# Nanobody substitutions against a CooT family nickel-binding protein

The target is a CooT family nickel-binding protein from Methanomassiliicoccales.

Target sequence: MCRSTVYMSTKEGVLELVQNAVRLNLEDDLLIIIDDVGERLELRNVRIQEVNLISNNIVLAKDPSEN

Starting nanobody, numbered sequentially along the chain: QVQLVESGGGLVQPGGSLRLSCAASGRGLEDYAINWVRQPPGKGLEWVSGIILILDNITYADSVEGRFTIIRDNDKKMVYLQMTSLKTEDTAVYYCAKGIAFRGTSTLDYEGQGTQVTVSS

Folding the sequences together gives this model.
Amino acid sequence: MCRSTVYMSTKEGVLELVQNAVRLNLEDDLLIIIDDVGERLELRNVRIQEVNLISNNIVLAKDPSEN
Amino acid sequence: QVQLVESGGGLVQPGGSLRLSCAASGRGLEDYAINWVRQPPGKGLEWVSGIILILDNITYADSVEGRFTIIRDNDKKMVYLQMTSLKTEDTAVYYCAKGIAFRGTSTLDYEGQGTQVTVSS
């Protein structure tokens, strides 16, 4: 099963948000992250910064349009 | 790293208000998610509220929504829990903890001894 760890990029590192994510839905400014047991995390004003297909890590960043 | 210490607990009447403080020391408070978690007498830990600081993403447990408000002050390195309309079932030791409570409170990083809130008629 392909499962990813989702992180939030921060000023001095990363913050782990979701282990074992199986789905990310991005519609407009809403990102919905769903893990392997069906739990949801809903975030606004984020963008996907990196998807590492070797390590199965996804890094989010704050959307820069929000000065 | 940031380190957290809770304070502000006390004895209040039902219907009263109380403001808990989570004082951060160290660098980079904005790099963290901070949670309030409580332990009622003789019971396990119960998640109350959380904030992902860089996003200002705030969530509450159903049992406290509308009564409790999480507040941040980056300049003072403080996260607060403003509690109103307190009930006897809110009696607990309250902790602030680092991490994401997405799958429960056991994955959170607890550093302080907690602060006692007692709501007594």

Every structure and every effect on binding here is a computed estimate, and none has been measured.

## 1. R27S

Binder R27 forms a salt bridge with target E12. Should R27S go into the affinity-maturation round?

Prediction: Optional; modelled binding seems unaffected. S27 has no lasting contact with the target, so the salt bridge probably contributes little. The starting design remains the reference, the best design so far, on which each new mutant is built and against which it is judged.

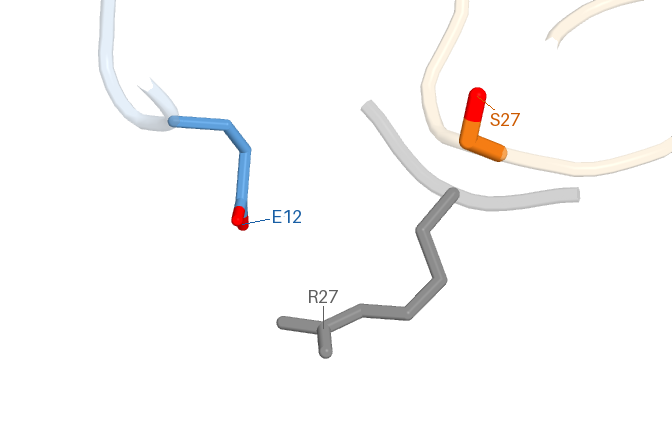
R27S beside target E12, with the old side chain in gray, the new one in orange and the target in blue. The close-ups each come from a single predicted structure, whose polar contacts are dashed; some don't hold up in repeat predictions, and the text doesn't count them.

## 2. I54T

Binder I54 rests against target M8, and its backbone hydrogen-bonds to target K62. Is I54T positive, negative or null for affinity?

Prediction: Negative, most likely. T54 still meets M8, but the hydrogen bond disappears. The smaller, more polar threonine may seat the loop differently, moving its backbone away from K62.

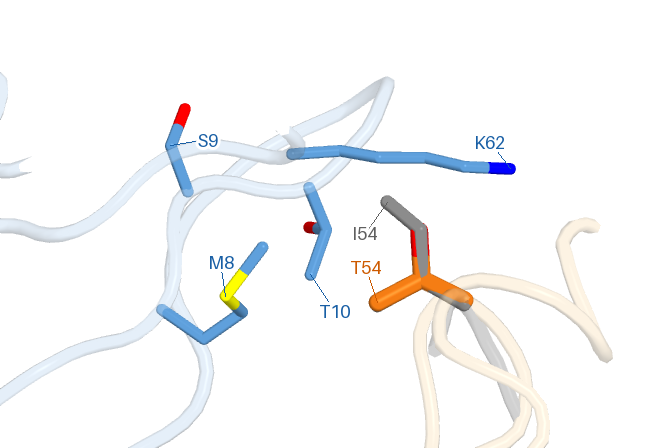
I54T with target M8, S9, T10 and K62.

## 3. I54R

I54R gives the same binder position, next to target M8 and K62, a long, positively charged side chain. Does it hurt or help binding?

Prediction: It is expected to hurt. The nanobody adopts a different pose, in which R54 only grazes target N57. Taken with I54T, this suggests that the original pose prefers a nonpolar side chain here.

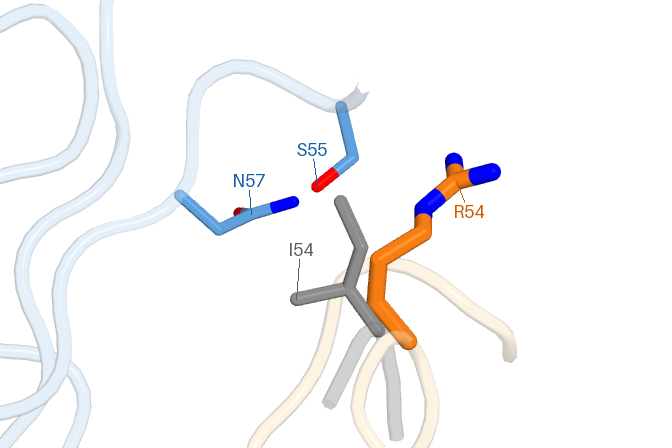
I54R with target S55 and N57, the old binder superimposed on the new pose.

## 4. L55E

Binder L55 nestles among target M8, L43, V46 and K62. Does L55E belong in the maturation round?

Prediction: No; it seems to undermine modelled binding severely. The mutant cannot be placed reliably on the target. Leucine's neighbors form a largely hydrophobic patch, and burying a carboxylate there probably costs more than nearby K62 could repay.

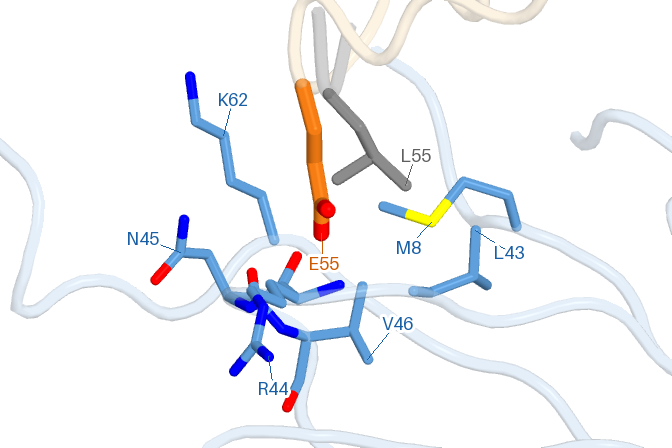
L55E overlaid on the earlier pose, with target M8, L43, V46 and K62.

## 5. A33V and F102N

Binder A33 just brushes target L15, while binder F102 lies against target V18, D35, E39, R40 and L41. How do A33V and F102N together rate for affinity: positive, negative or null?

Prediction: Positive, most likely, and this mutant becomes the reference. V33 sits against L15, while N102 only skims E39. Binder I52 gains contact with target L17 and L41, and binder I100 with target E16. Binder D31 loses its hydrogen bond to the target K11 backbone, and binder I54 leaves target M8.

Closer packing against the target's leucines may outweigh the lost aromatic contacts, but neither substitution can be credited alone.

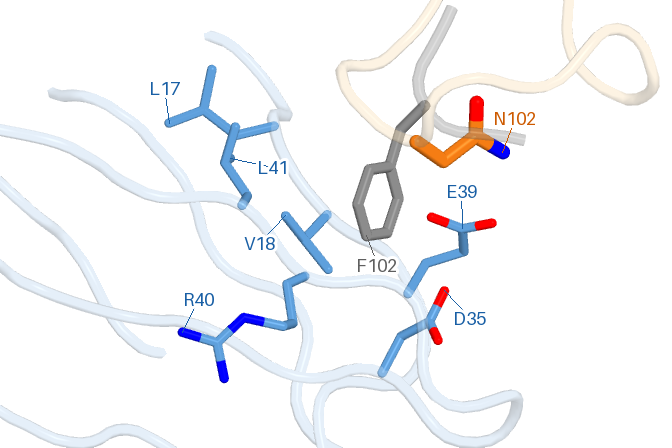
F102N with target L17, V18, D35, E39, R40 and L41.

## 6. R103K

Binder R103, salt-bridged to target D35 and D36 in the starting design, now makes only glancing contact with target E39 and R40. Does R103K hurt or help?

Prediction: Neither; computed binding is about the same, and the reference keeps R103. K103 hydrogen-bonds to the R40 backbone, but that bond may do little more than replace one with water, and the charge is unchanged.

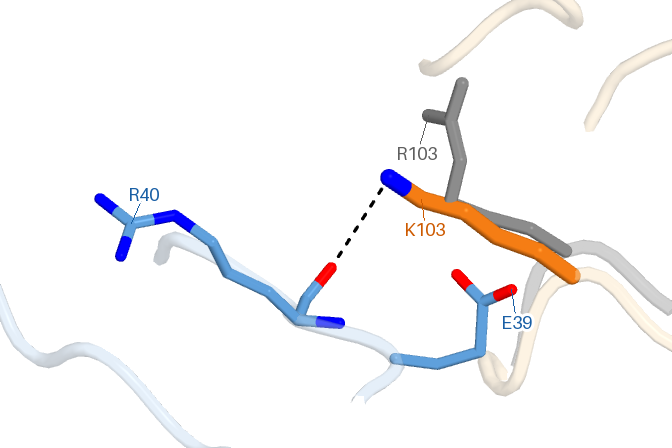
R103K with target E39 and R40.

## 7. A101L

Binder A101 shares a backbone-to-backbone hydrogen bond with target L17 and fits against target L41. Should A101L go into the maturation round?

Prediction: No; binding is expected to fall sharply. Although larger, L101 makes only faint contact with L17 and L41. Backbone pairing requires a close approach, and leucine probably holds the chains apart.

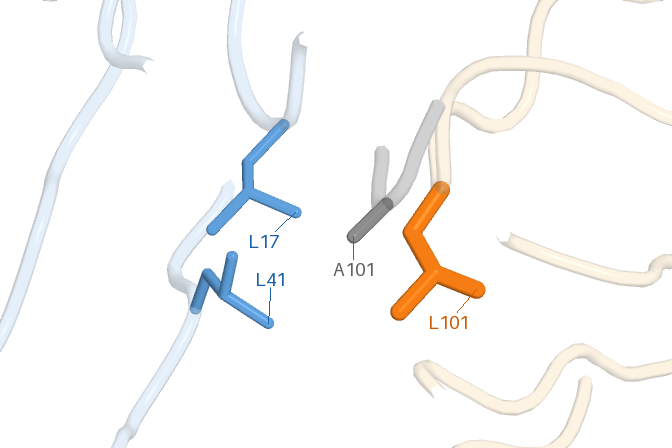
A101L with target L17 and L41.

## 8. L55F and I100S

Binder L55 contacts target M8, L43 and V46, and binder I100 lies along target E16, L17 and Q19. Are L55F and I100S together positive, negative or null for affinity?

Prediction: Strongly negative, most likely. F55 keeps leucine's partners and adds target K62, but S100 merely skims target E16 through Q19. Binder N57 loses contact with target L43, and binder A101 with target L41, although binder I54 and N102 gain contacts. Serine may offer too little surface, or phenylalanine may displace its neighbors; this mutant cannot separate the two.

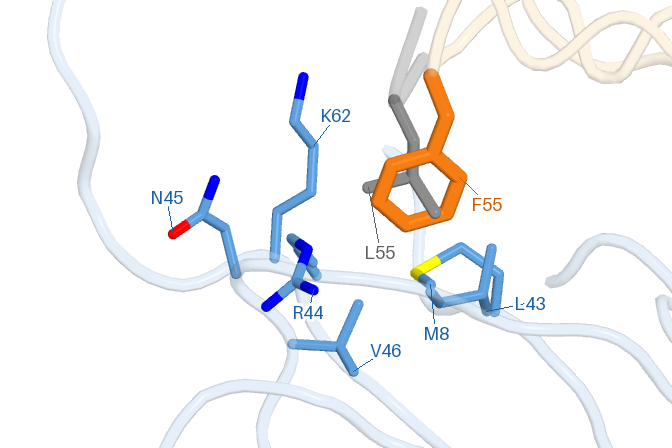
L55F with target M8, L43, V46 and K62.

## 9. Y32P

Binder Y32 makes only slight contact with target L15. Does Y32P hurt or help binding?

Prediction: It is expected to hurt badly. The pose changes, leaving P32 in marginal contact with target Y7 and E16. Proline restricts the backbone and removes its amide hydrogen, so it may reshape the loop. A residue with little direct contact can still support the interface.

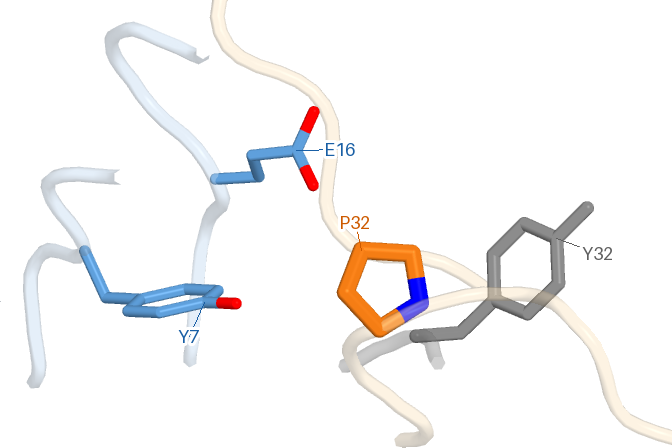
Y32P with target Y7 and E16, the old binder superimposed on the new pose.

## 10. A101V

Binder A101 pairs with the target L17 backbone and touches target L41. Should A101V, a smaller enlargement than leucine, enter the maturation round?

Prediction: No; it seems to weaken modelled binding greatly. V101 only grazes L17, losing both the hydrogen bond and the L41 contact. A salt bridge from binder R103 to target D35 does not compensate. Even valine's branch appears too bulky here.

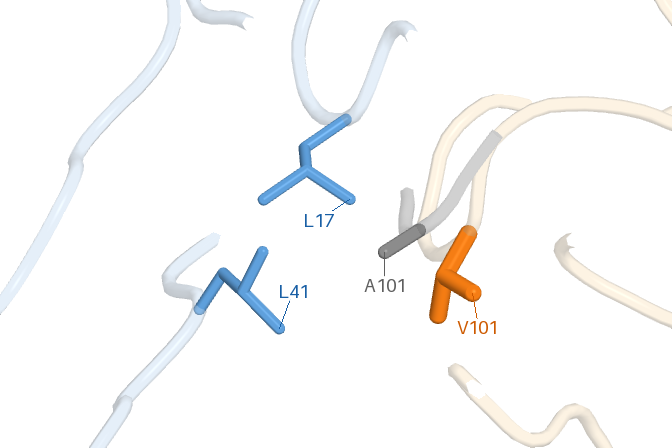
A101V with target L17 and L41.

## 11. N57K

Binder N57 hydrogen-bonds to the backbone of target E42 and leans on target L43. Is N57K positive, negative or null for affinity?

Prediction: Very negative, most likely. No dependable pose emerges, so there are no new contacts to interpret. Lysine might seem a natural partner for E42, but the existing bond is to that residue's backbone, which a short amide may reach better than a long, charged chain.

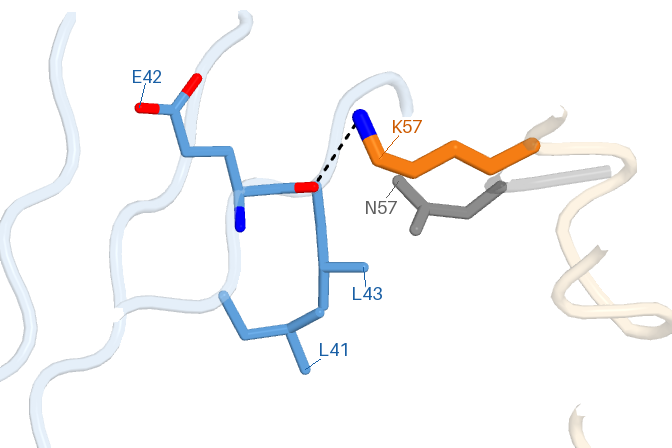
N57K with target L41, E42 and L43.

## 12. A101S

A101S adds just a hydroxyl to the binder alanine that meets target L17 and L41. Does it hurt or help?

Prediction: It hurts computed binding severely. S101 holds no consistent contact with the target. Bulk alone is an unlikely explanation, and the hydroxyl may be poorly suited to lying beside leucines. With A101L and A101V, this suggests a position that needs to be both tiny and nonpolar.

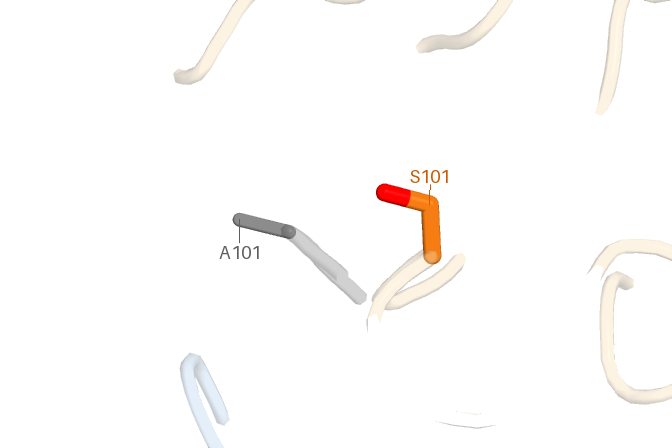
A101S with the old binder superimposed on the new pose and no target residue near enough to draw.

## 13. I100H

Binder I100 lies against target E16, L17 and Q19. Is I100H worth including in the maturation round?

Prediction: Optional; expected binding is little changed, and the reference stays. H100 keeps those contacts and hydrogen-bonds to E16. Binder N102 gains contact with target V18 and hydrogen bonds to target D35 and the Q19 backbone, while binder V33 loses target L15. That loss, along with the cost of stripping water from polar groups, may cancel the gains.

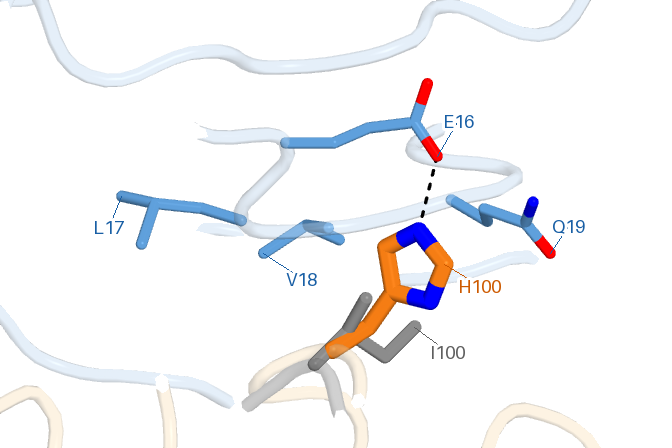
I100H with target E16, L17, V18 and Q19.

## 14. I100P

I100P replaces the same binder isoleucine, alongside target E16, L17 and Q19, with a ring that closes onto the backbone. Is it positive, negative or null for affinity?

Prediction: Positive, most likely, making this the new reference. P100 retains only the Q19 contact, but binder N102 now rests against target V18 and Q19 and hydrogen-bonds to the Q19 backbone. It also bonds to target D35 in this design.

I100H gives N102 similar contacts without a predicted benefit, so they are not the whole explanation. Proline may hold the loop in a suitable shape, and here binder V33 stays on target L15.

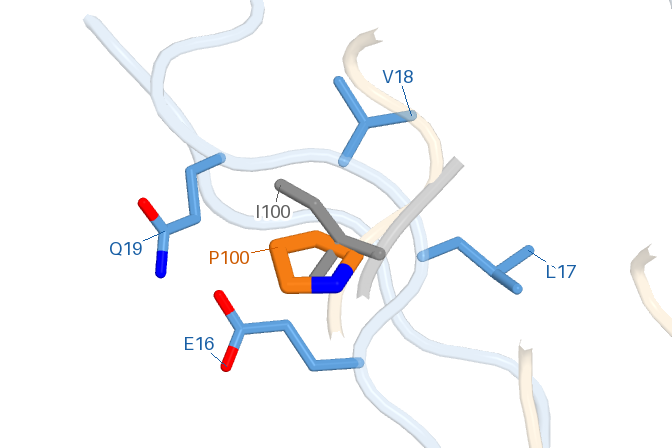
I100P with target E16, L17, V18 and Q19.

## 15. Y32W and N102T

Binder Y32 brushes target L15. Binder N102 contacts target V18 and Q19 and hydrogen-bonds to target D35 and the Q19 backbone. Do Y32W and N102T together hurt or help?

Prediction: They are expected to hurt a great deal. W32 still hardly reaches L15, and T102 keeps only V18. The lost hydrogen bonds are a plausible cause, since threonine lacks the reach of asparagine's amide, but the bulkier tryptophan may also contribute.

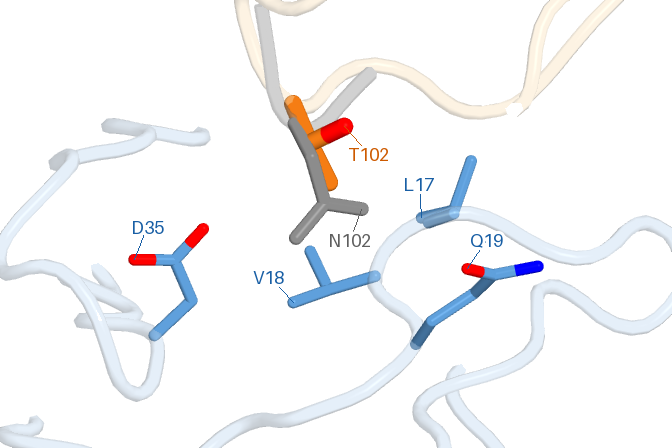
N102T with target L17, V18, Q19 and D35.

## 16. I52F and N102K

Binder I52 sits against target L17 and L41, while binder N102 engages target V18, Q19 and D35. Should I52F and N102K go into the maturation round together?

Prediction: No; they seem to undermine modelled binding heavily, and the mutant finds no trustworthy placement. Phenylalanine could crowd the leucines, and lysine cannot reproduce an amide's hydrogen-bonding pattern. Either or both may be responsible.

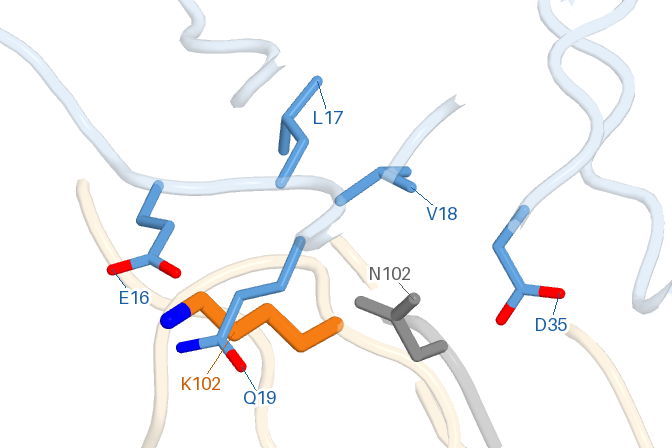
N102K overlaid on the earlier pose, with target E16, L17, V18, Q19 and D35.

## 17. I52L and N57Y

Binder I52 spans target L17 and L41, and binder N57 touches target L43 and bonds to the target E42 backbone. Are I52L and N57Y together positive, negative or null for affinity?

Prediction: Strongly negative, most likely. L52 keeps only L17, while Y57 preserves the hydrogen bond and covers L41, E42 and L43. Binder D31 and P100 gain contact with target E12 and E16 respectively, and binder R103 loses target E39. The contacts do not readily explain so large a drop, and neither substitution is tested alone.

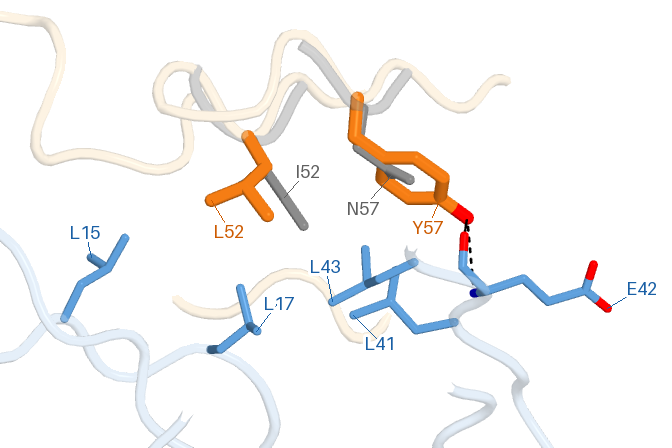
N57Y and I52L with target L15, L17, L41, E42 and L43.

## 18. T107G

Binder T107 rests against target Q19. Does removing its side chain with T107G hurt or help?

Prediction: Neither; computed binding holds about level, and the reference keeps T107. G107 scarcely reaches Q19, and binder D31 gains contact with target E12. The threonine's contact is probably peripheral.

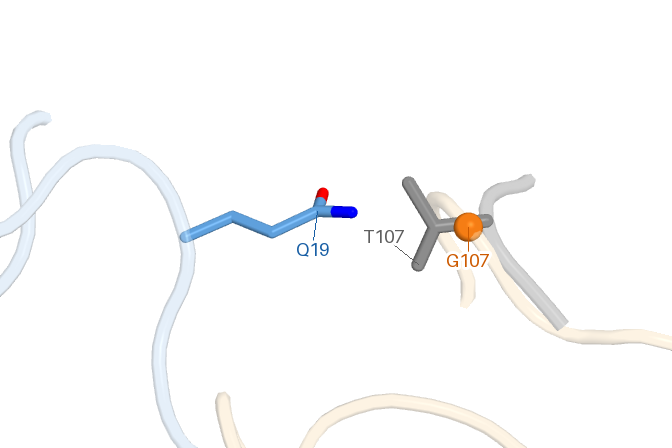
T107G with target Q19.

## The final design and the target's preferences

The best design is mutant 14, which carries A33V, F102N and I100P. It is predicted to bind far better than the starting nanobody, with a confidently modelled interface.

Final sequence: QVQLVESGGGLVQPGGSLRLSCAASGRGLEDYVINWVRQPPGKGLEWVSGIILILDNITYADSVEGRFTIIRDNDKKMVYLQMTSLKTEDTAVYYCAKGPANRGTSTLDYEGQGTQVTVSS

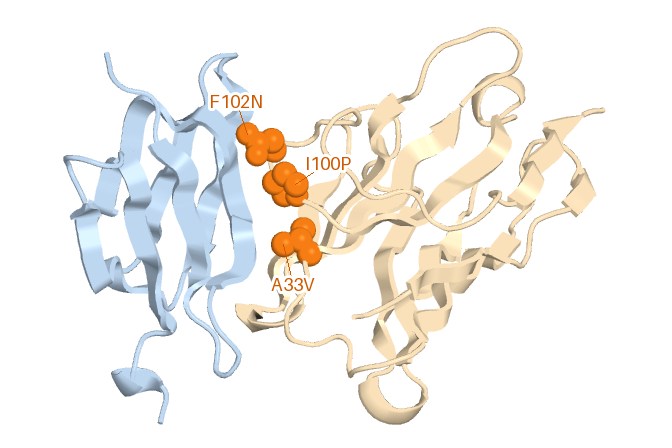
The final complex, with the target in pale blue, the binder in pale orange and the side chains that differ from the start as orange spheres.

The predictions favor aliphatic binder side chains on the target's hydrophobic strand residues: L55 on M8, L43 and V46, I52 on L17 and L41, and V33 on L15. Binder position 101 appears to need alanine, which allows backbone pairing with target L17; leucine, valine and serine all fare far worse. Beside it, proline is the best residue tried at position 100.

The favored polar contacts come largely from short amides. Binder N57 bonds to the target E42 backbone, and binder N102 to target D35 and the Q19 backbone. Isoleucine at binder position 54 keeps its backbone bonded to target K62. Binder positions 27, 103 and 107 tolerate the substitutions tried.

The predictions argue against the charged substitutions I54R, L55E and N57K, and against proline at binder position 32. Aromatic rings at binder positions 52, 55 and 57, and replacements for N102, also look unfavorable, though that evidence comes only from paired substitutions.